Researcher: The target is a winged helix-turn-helix domain-containing protein from Bacillota, possibly just one domain of it. The site spans helical surface and nearby loops, including the stretch near the N-terminus. Our binder is a nanobody, and both chains are numbered sequentially, without an antibody scheme.

Target: MEGKEVNLTVTEYKLLEILAKNKGKVITKDRLLDKVWDSNGNFVDENTLSVNIRRLRKKIEKDSKKPEYIITVFGIGYTFGE

Starting nanobody: QVQLQESGGGLVQAGGSLRLSCAVSGISVSDNTMYWYRQAPGKQRELVAIILLRNIFVYADSAKGRFTISRDNTKNTVYLQMDNLKPEDTAVYYCNANYLGGNYWGQGTQVTVSS

Here is the predicted structure of the unmutated complex.
């Protein structure tokens, strides 16, 4: 099947990279916040993370309401499915 | 057991093209997310292209419109087609995969773009 190119923001790209590289592991919300928006003094909360996850899903999931790549682990964080 | 072997690098003039190959054994390229990274001298390794399952392609901004990642499942090989090459694309290019908690890299292939 032919491919689909997806354009991600810098933030979405970092989220995807971290999750995909850690396939099969659950990455906590706090760890994602630290790695993506990092310790350069930027102040970011879980709402910002969830907004960017939703945007990423809309771009790479076949159905963003039934995600296969970016999977929520309720109360903990996110994991990369496939 | 998982092994990745890059090839296809070389010296090319600016504006030219190269096709890199990554021969993979021990895992299936059709069942795993595959990555291309590059590292220029004195710089950190950067992610250039990703091919996700279901053939979803993601590129770094520096590669968009010029690089194309693909795979051939019968040869278990991943490709990076690089067109309109620029001197700033000069780097060692690495193929990468994660599998069962392991992180696997090839030895890299040198790409040198002269002006």
């Amino acid at each position: 099947m032919e491919g689909k190119e997806v354009n991600l923001t810098v933030t979405e790209y970092k989220l995807l990279e971290i999750l995909a590289k850690n396939k099969g592991k659950v990455i906590t919300k706090d760890r994602l916040l630290d790695k993506v928006w990092d310790s350069n003094g930027n102040f970011v909360d879980e709402n910002t993370l969830s907004v960017n996850i939703r945007r990423l899903r809309k771009k790479i999931e076949k159905d963003s309401k039934k995600p296969e790549y970016i999977i929520t682990v309720f109360g903990i964080g996110y994991t990369f499915g496939e | 057991q998982v092994q990745l072997q890059e090839s296809g690098g070389g010296l090319v003039q600016a504006g030219g093209s190269l096709r890199l190959s990554c021969a993979v054994s021990g895992i299936s390229v059709s069942d795993n997310t595959m990555y291309w990274y590059r590292q220029a001298p004195g710089k950190q390794r950067e992610l250039v292209a990703i091919i996700l399952l279901r053939n979803i392609f993601v590129y770094a901004d520096s590669a968009k419109g010029r690089f194309t990642i693909s795979r051939d499942n019968t040869k278990n090989t991943v490709y990076l087609q690089m067109d309109n090459l620029k001197p700033e694309d000069t780097a060692v290019y690495y193929c990468n995969a994660n599998y069962l908690g392991g992180n696997y890299w090839g030895q890299g292939t040198q790409v040198t773009v002269s002006s």

Modeller: Every structure and every change in binding here comes from computation, not measurement. Edits are always in the nanobody, and the contact partners we name belong to the target. Each design is built on the running best and compared with it.

Researcher: The first design changes Arg54 to Gln and Val58 to Phe, both in CDR2. Arg54 forms a salt bridge with the target's Glu68, while Val58 sits against Leu8, Tyr13 and Leu16. What happens?

Modeller: It is far less likely to bind, by the model, and no reliable pose emerges. A ring may not fit where valine sits, though the arginine's removal could also matter.

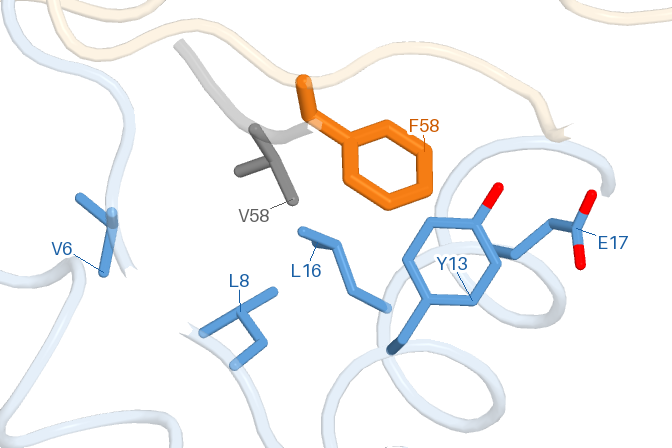
Val58 to Phe near the target's Leu8, Tyr13 and Leu16, with the old side chain gray, the new one orange and target residues blue. The close-ups each come from a single predicted structure, whose polar contacts are dashed; the description keeps to bonds found in a majority of the models.

Researcher: What about Phe57 to Val with Asn98 to Val? Phe57 lies against Gly3 and Glu5, and its backbone hydrogen-bonds with Lys4 and Val6. Asn98, in CDR3, bonds to the Lys21 backbone.

Modeller: Predicted affinity is about the same, so neither edit stays. Val57 keeps those contacts, plausibly because backbone pairing needs no ring. The pose shifts, and Val98 rests against Lys23.

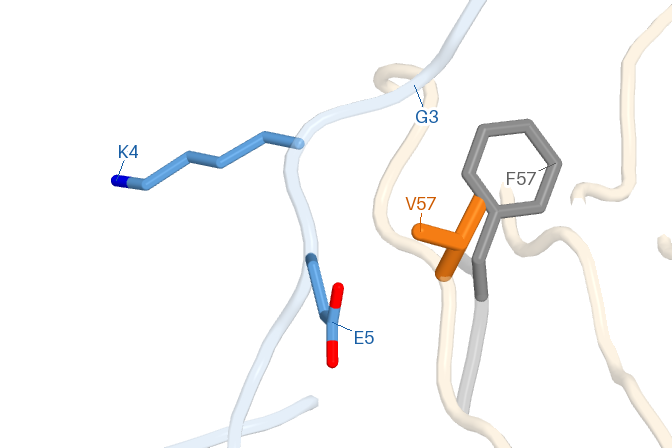
Phe57 to Val beside the target's Gly3, Lys4 and Glu5.

Researcher: And Phe57 to Asp with Tyr59 to Phe? Both original rings touch Glu5.

Modeller: The pair is predicted to destabilize the complex, and the binder's placement becomes uncertain. Aspartate may be repelled by Glu5, but losing the tyrosine hydroxyl could contribute too.

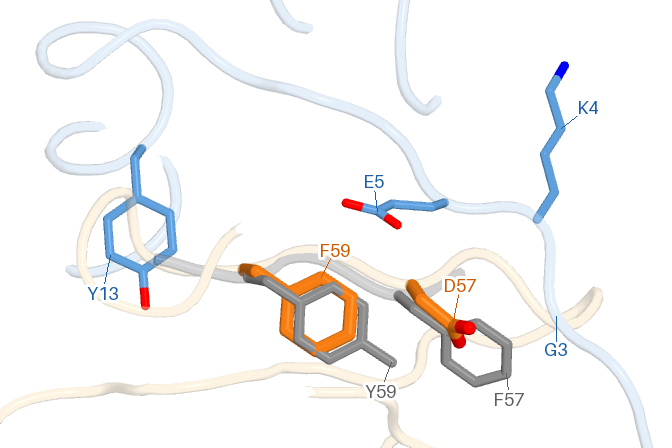
Phe57 to Asp and Tyr59 to Phe, with the target's Gly3, Lys4, Glu5 and Tyr13.

Researcher: Suppose we change Val58 to Tyr, against Leu8, Tyr13 and Leu16, and Asn98 to Gln, at Lys21.

Modeller: Predicted affinity is much lower, with no dependable pose. Both designs with a ring at 58 fare this way, suggesting limited room, although each carries a second edit.

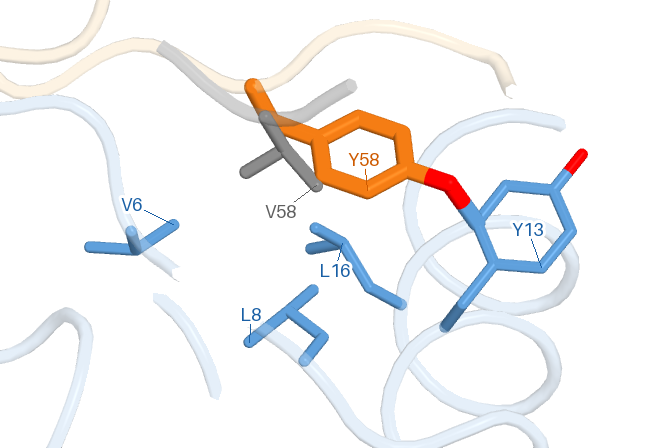
Val58 to Tyr among the target's Val6, Leu8, Tyr13 and Leu16.

Researcher: How about Ile56 to Leu with Asn103 to Asp? Ile56 nestles against Val6 and Ile60, and Asn103, in CDR3, only grazes Lys21.

Modeller: This design is more likely to bind, by the model, and becomes the running best. Leu56 keeps both partners and the binder's Phe57 adds contact with Lys4, while Asp103 has no lasting partner. Leucine may fit better, or the acid may favor nearby lysines; their shares are unknown.

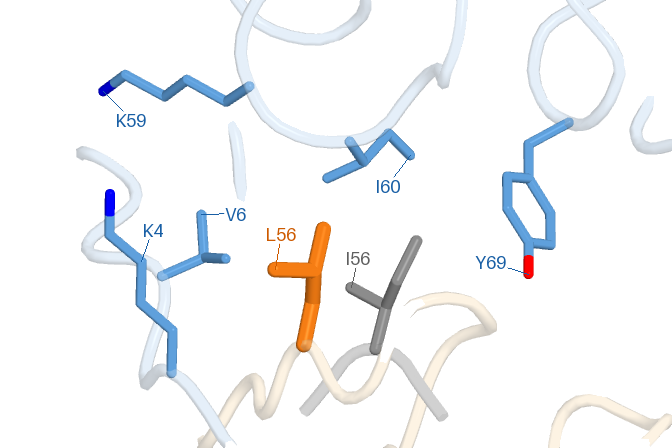
Ile56 to Leu near the target's Lys4, Val6 and Ile60.

Researcher: Now take Tyr35 to Asn and Asp103 to Asn. Tyr35, in CDR1, leans on Ala20, whereas Asp103 touches nothing consistently.

Modeller: Predicted affinity is lower. Asn35 makes no persistent contact, Asn103 merely skims the stretch from Ala20 to Lys23, and the binder's Ile50 loses Leu16. The shorter residue at 35 probably leaves a gap, though the lost charge may also count.

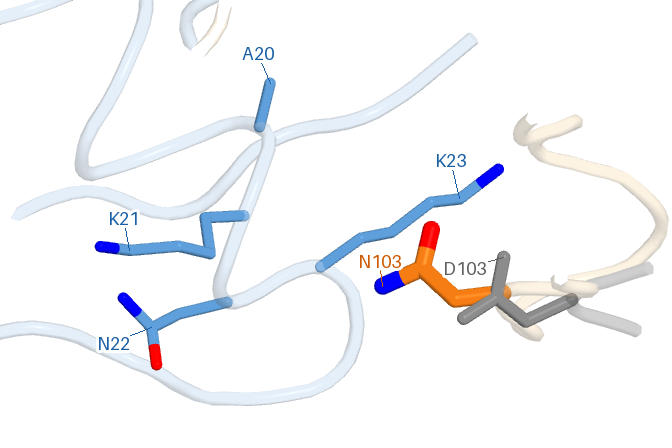
Asp103 to Asn beside the target's Ala20, Lys21, Asn22 and Lys23.

Researcher: What of Thr33 to Trp and Asp103 to Tyr? Thr33, in CDR1, hydrogen-bonds to Tyr69 and Glu82, and Asp103 still lacks a regular partner.

Modeller: They are predicted to destabilize the complex greatly, leaving no trustworthy pose. Tryptophan may crowd a spot suited to a small hydroxyl, but two rings arrive together and either could be responsible.

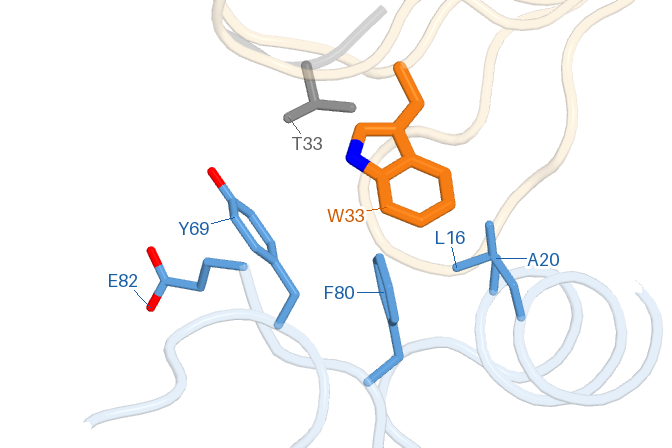
Thr33 to Trp near the target's Tyr69, Phe80 and Glu82.

Researcher: And Leu53 to Val alone? This CDR2 residue bonds to Tyr69 through its backbone.

Modeller: Predicted affinity is higher, making this the running best. Val53 only brushes Tyr69 and Glu82, but elsewhere the binder's Tyr35 bonds to the Ala20 backbone and its Tyr37 to Glu17. Some contacts go, including Leu52's with Ile60. The smaller side chain may let the nanobody settle differently against the helix.

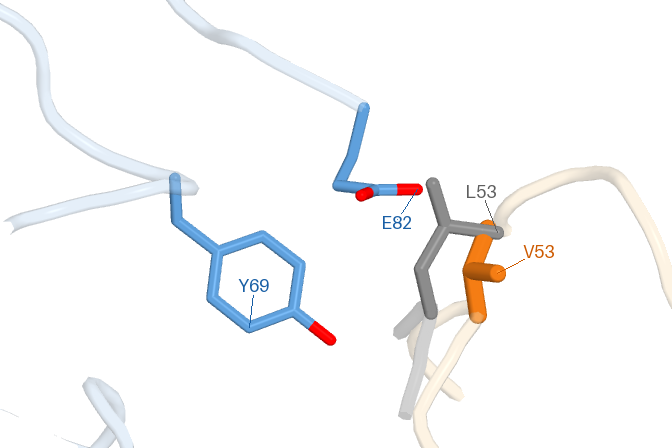
Leu53 to Val by the target's Tyr69 and Glu82, with the old binder laid onto the new pose.

Researcher: Consider Val53 to Thr with Val58 to Thr. The first lightly touches Tyr69 and Glu82; the second contacts Leu8, Tyr13 and Leu16.

Modeller: By the model, it is about as likely to bind, so both valines remain. Thr53 hydrogen-bonds to Tyr69 and Thr58 to the Val6 backbone, while the binder's Leu56 loses Val6 and Asn98 loses its Lys21 backbone bond. Gains and losses may cancel.

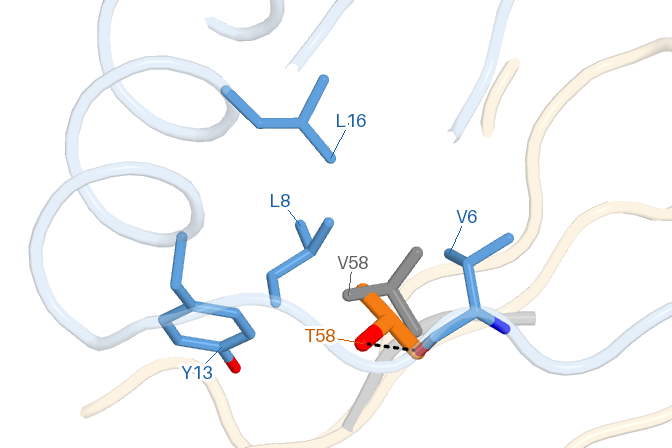
Val58 to Thr with the target's Val6, Leu8, Tyr13 and Leu16.

Researcher: What about Arg54 to His and Asn98 to Tyr? Arg54 has its Glu68 salt bridge and bonds to Tyr69, and Asn98 bonds to Lys21.

Modeller: Predicted affinity is essentially unchanged, and the running best stands. His54 bonds to the Ile60 backbone and touches Lys62, while Tyr98 lies against Lys23 and Glu82. These contacts may compensate, so the salt bridge appears replaceable in this combination.

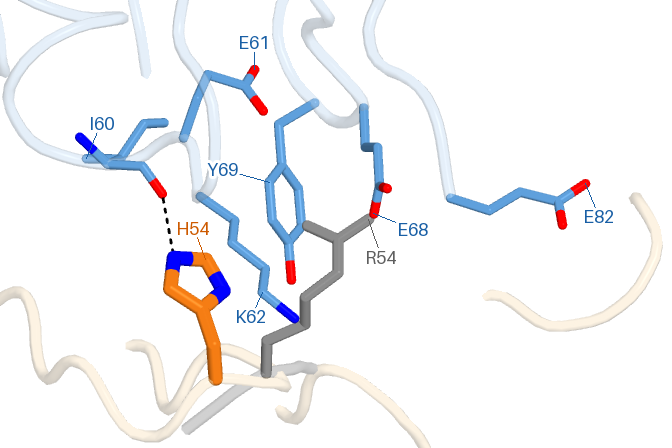
Arg54 to His near the target's Ile60, Lys62, Glu68 and Tyr69.

Researcher: Then there is Asn55 to Gly. Asn55, in CDR2, pairs backbone to backbone with Lys4.

Modeller: That edit is predicted to destabilize the complex. The Lys4 bond survives, but the binder's Tyr35 loses its bond to Ala20, and Asn98 loses its backbone bond and packing with Lys21. Local contacts don't explain those distant changes.

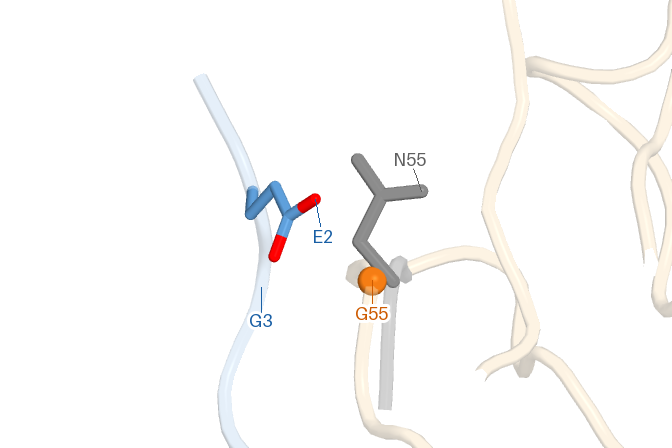
Asn55 to Gly beside the target's Glu2 and Gly3.

Researcher: And Phe57 to Lys? The ring now covers Gly3, Lys4 and Glu5, alongside the backbone pairing.

Modeller: It is less likely to bind, by the model. Lys57 keeps the backbone bonds but rests only on Gly3, forming no salt bridge with Glu5. A flexible, charged chain probably covers this stretch less well.

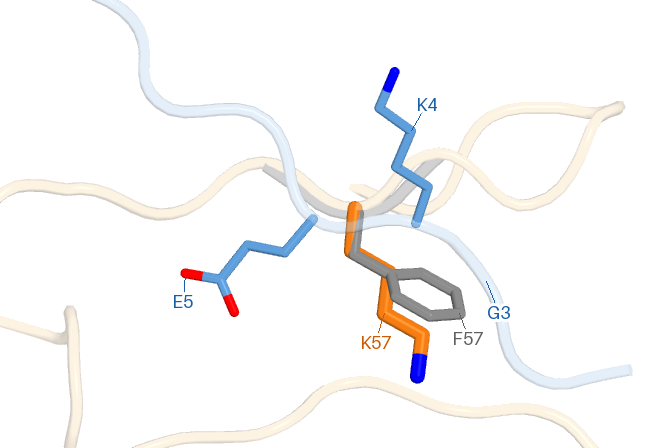
Phe57 to Lys with the target's Gly3, Lys4 and Glu5.

Researcher: What if Asn55 to Gly comes with Val58 to Thr? Those are the residues pairing with Lys4 and touching Leu8, Tyr13 and Leu16.

Modeller: Together they are predicted to stabilize the complex, and both enter the running best. Gly55 retains the Lys4 bond. Thr58 bonds to the Val6 backbone and fits against Val6, Leu8 and Tyr13. Since Gly55 alone lowers predicted affinity, threonine makes the difference here, probably by adding a hydrogen bond at valine's size. It shows no gain alongside Thr53, so context matters.

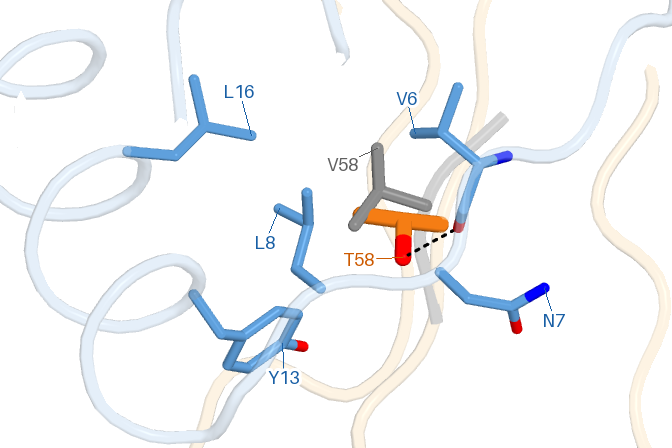
Val58 to Thr among the target's Val6, Asn7, Leu8, Tyr13 and Leu16.

Researcher: How do Arg54 to Ser and Phe57 to Pro fare? Arg54 engages Glu68, Tyr69 and Glu82, and Phe57 pairs with Lys4 and Val6.

Modeller: Predicted affinity is far lower, and the model cannot place the binder with confidence. Proline has no backbone NH to donate, so it likely disrupts the pairing. Serine also gives up arginine's reach and charge.

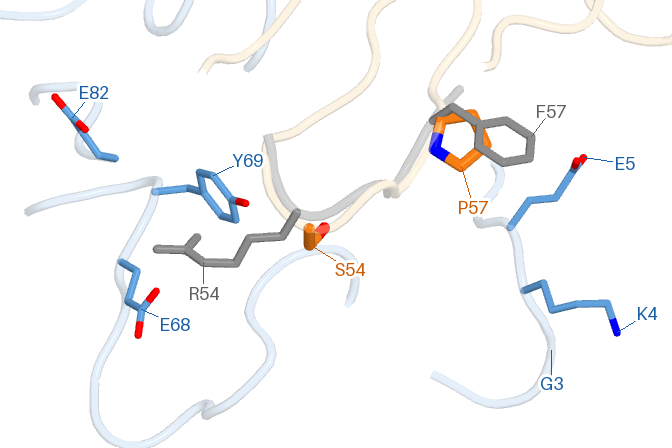
Arg54 to Ser and Phe57 to Pro, with the target's Gly3, Lys4, Glu5, Glu68, Tyr69 and Glu82.

Researcher: In CDR3, what about Asn96 to Ala and Asn98 to Asp? Both asparagines hydrogen-bond to Lys21.

Modeller: The design is much less likely to bind, by the model. Asp98 forms a salt bridge with Lys21, but Ala96 has no stable contact. The binder's Asp103 already pairs with that lysine in the running best, so another acid may crowd the charges without repaying the lost bond.

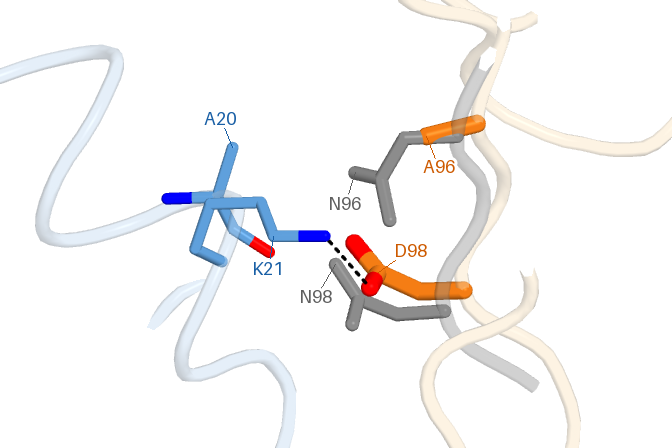
Asn96 to Ala and Asn98 to Asp beside the target's Ala20 and Lys21.

Researcher: And Phe57 to Tyr, where the ring lies over Gly3, Lys4 and Glu5?

Modeller: Predicted affinity holds about level, so Phe57 stays. Tyrosine makes the same contacts and backbone bonds, and its hydroxyl seems to add nothing.

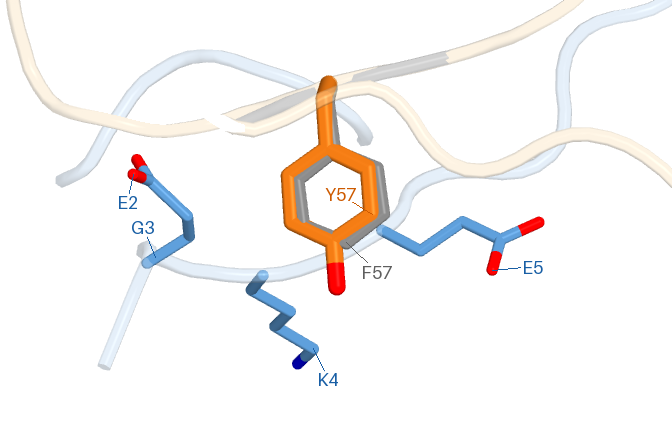
Phe57 to Tyr near the target's Glu2, Gly3, Lys4 and Glu5.

Researcher: Take Leu56 to Pro with Tyr59 to Asn. Leu56 sits against Lys4, Val6 and Ile60, and Tyr59 against Glu5.

Modeller: These are predicted to destabilize the complex. Both new residues make only glancing contacts, and the binder's Lys64 loses its bond to the Leu8 backbone. The smaller side chains probably leave this surface poorly covered.

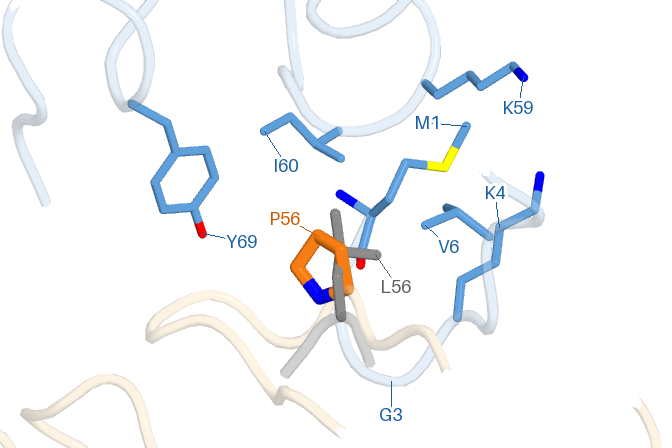
Leu56 to Pro with the target's Lys4, Val6, Ile60 and Tyr69.

Researcher: What does Leu52 to Lys do? This CDR2 leucine rests on Tyr69.

Modeller: Predicted affinity is dramatically lower, with no convincing pose. The target's Leu16, Ile60, Tyr69 and Phe80 make this neighborhood hydrophobic, so burying a charge there is probably costly.

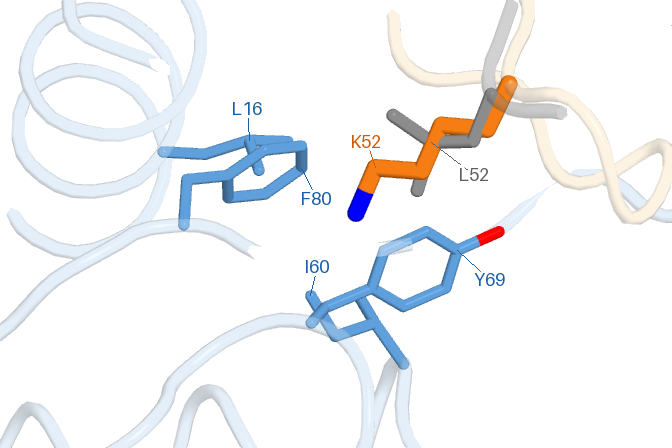
Leu52 to Lys near the target's Leu16, Ile60, Tyr69 and Phe80, with the variant laid onto the earlier design's pose.

Researcher: And Tyr35 to Glu with Arg54 to Met? Tyr35 touches Ala20 and Lys21 and bonds to the Ala20 backbone. Arg54 reaches Glu68, Tyr69 and Glu82.

Modeller: The pair is predicted to destabilize the complex severely. Glu35 forms a salt bridge with Lys23, and Met54 lies against Lys62 and Tyr69. The binder's Ile50 loses Leu16, as it does with Asn35, suggesting the tyrosine helps seat the helix. The arginine's lost bonds may matter too.

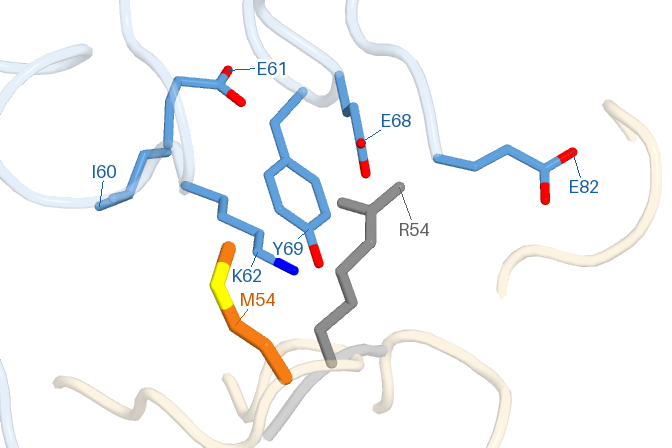
Arg54 to Met near the target's Lys62, Glu68, Tyr69 and Glu82.

Researcher: Which design is best overall?

Modeller: The one carrying Leu53 to Val, Asn55 to Gly, Ile56 to Leu, Val58 to Thr and Asn103 to Asp. Its predicted affinity is far higher than the starting design's, and its interface is modelled with confidence.

Final nanobody: QVQLQESGGGLVQAGGSLRLSCAVSGISVSDNTMYWYRQAPGKQRELVAIILVRGLFTYADSAKGRFTISRDNTKNTVYLQMDNLKPEDTAVYYCNANYLGGDYWGQGTQVTVSS

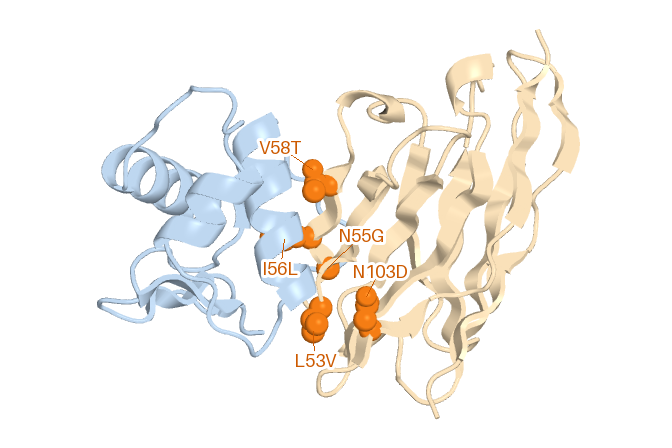
The whole final complex, with the target pale blue, the binder pale orange and side chains that differ from the start as orange spheres.

Researcher: So what does this target want from a binder?

Modeller: The predictions favor a CDR2 whose backbone, at 55 and 57, pairs with the target's Lys4 and Val6. Around that pairing they favor leucine at 52 and 56, valine over leucine at 53, and an uncharged residue such as phenylalanine or tyrosine at 57. Position 58 suits a small side chain, with threonine helping alongside Gly55. Arg54 serves the Glu68 and Tyr69 patch, though histidine is tolerated in one pairing.

Along the helix, the binder's Leu47 and Ile50 cover Tyr13 and Leu16, while its Tyr35 and Tyr37 bond to Ala20 and Glu17. Its Asn96, Asn98 and Asp103 supply polar partners for Lys21.

The predictions argue against lysine at 52 or 57. With less certainty, because these edits come in pairs, they also disfavor rings at 58, tryptophan at 33, proline at 56 or 57, aspartate at 57, replacing Tyr35, and trading the asparagines around Lys21 for alanine and another acid.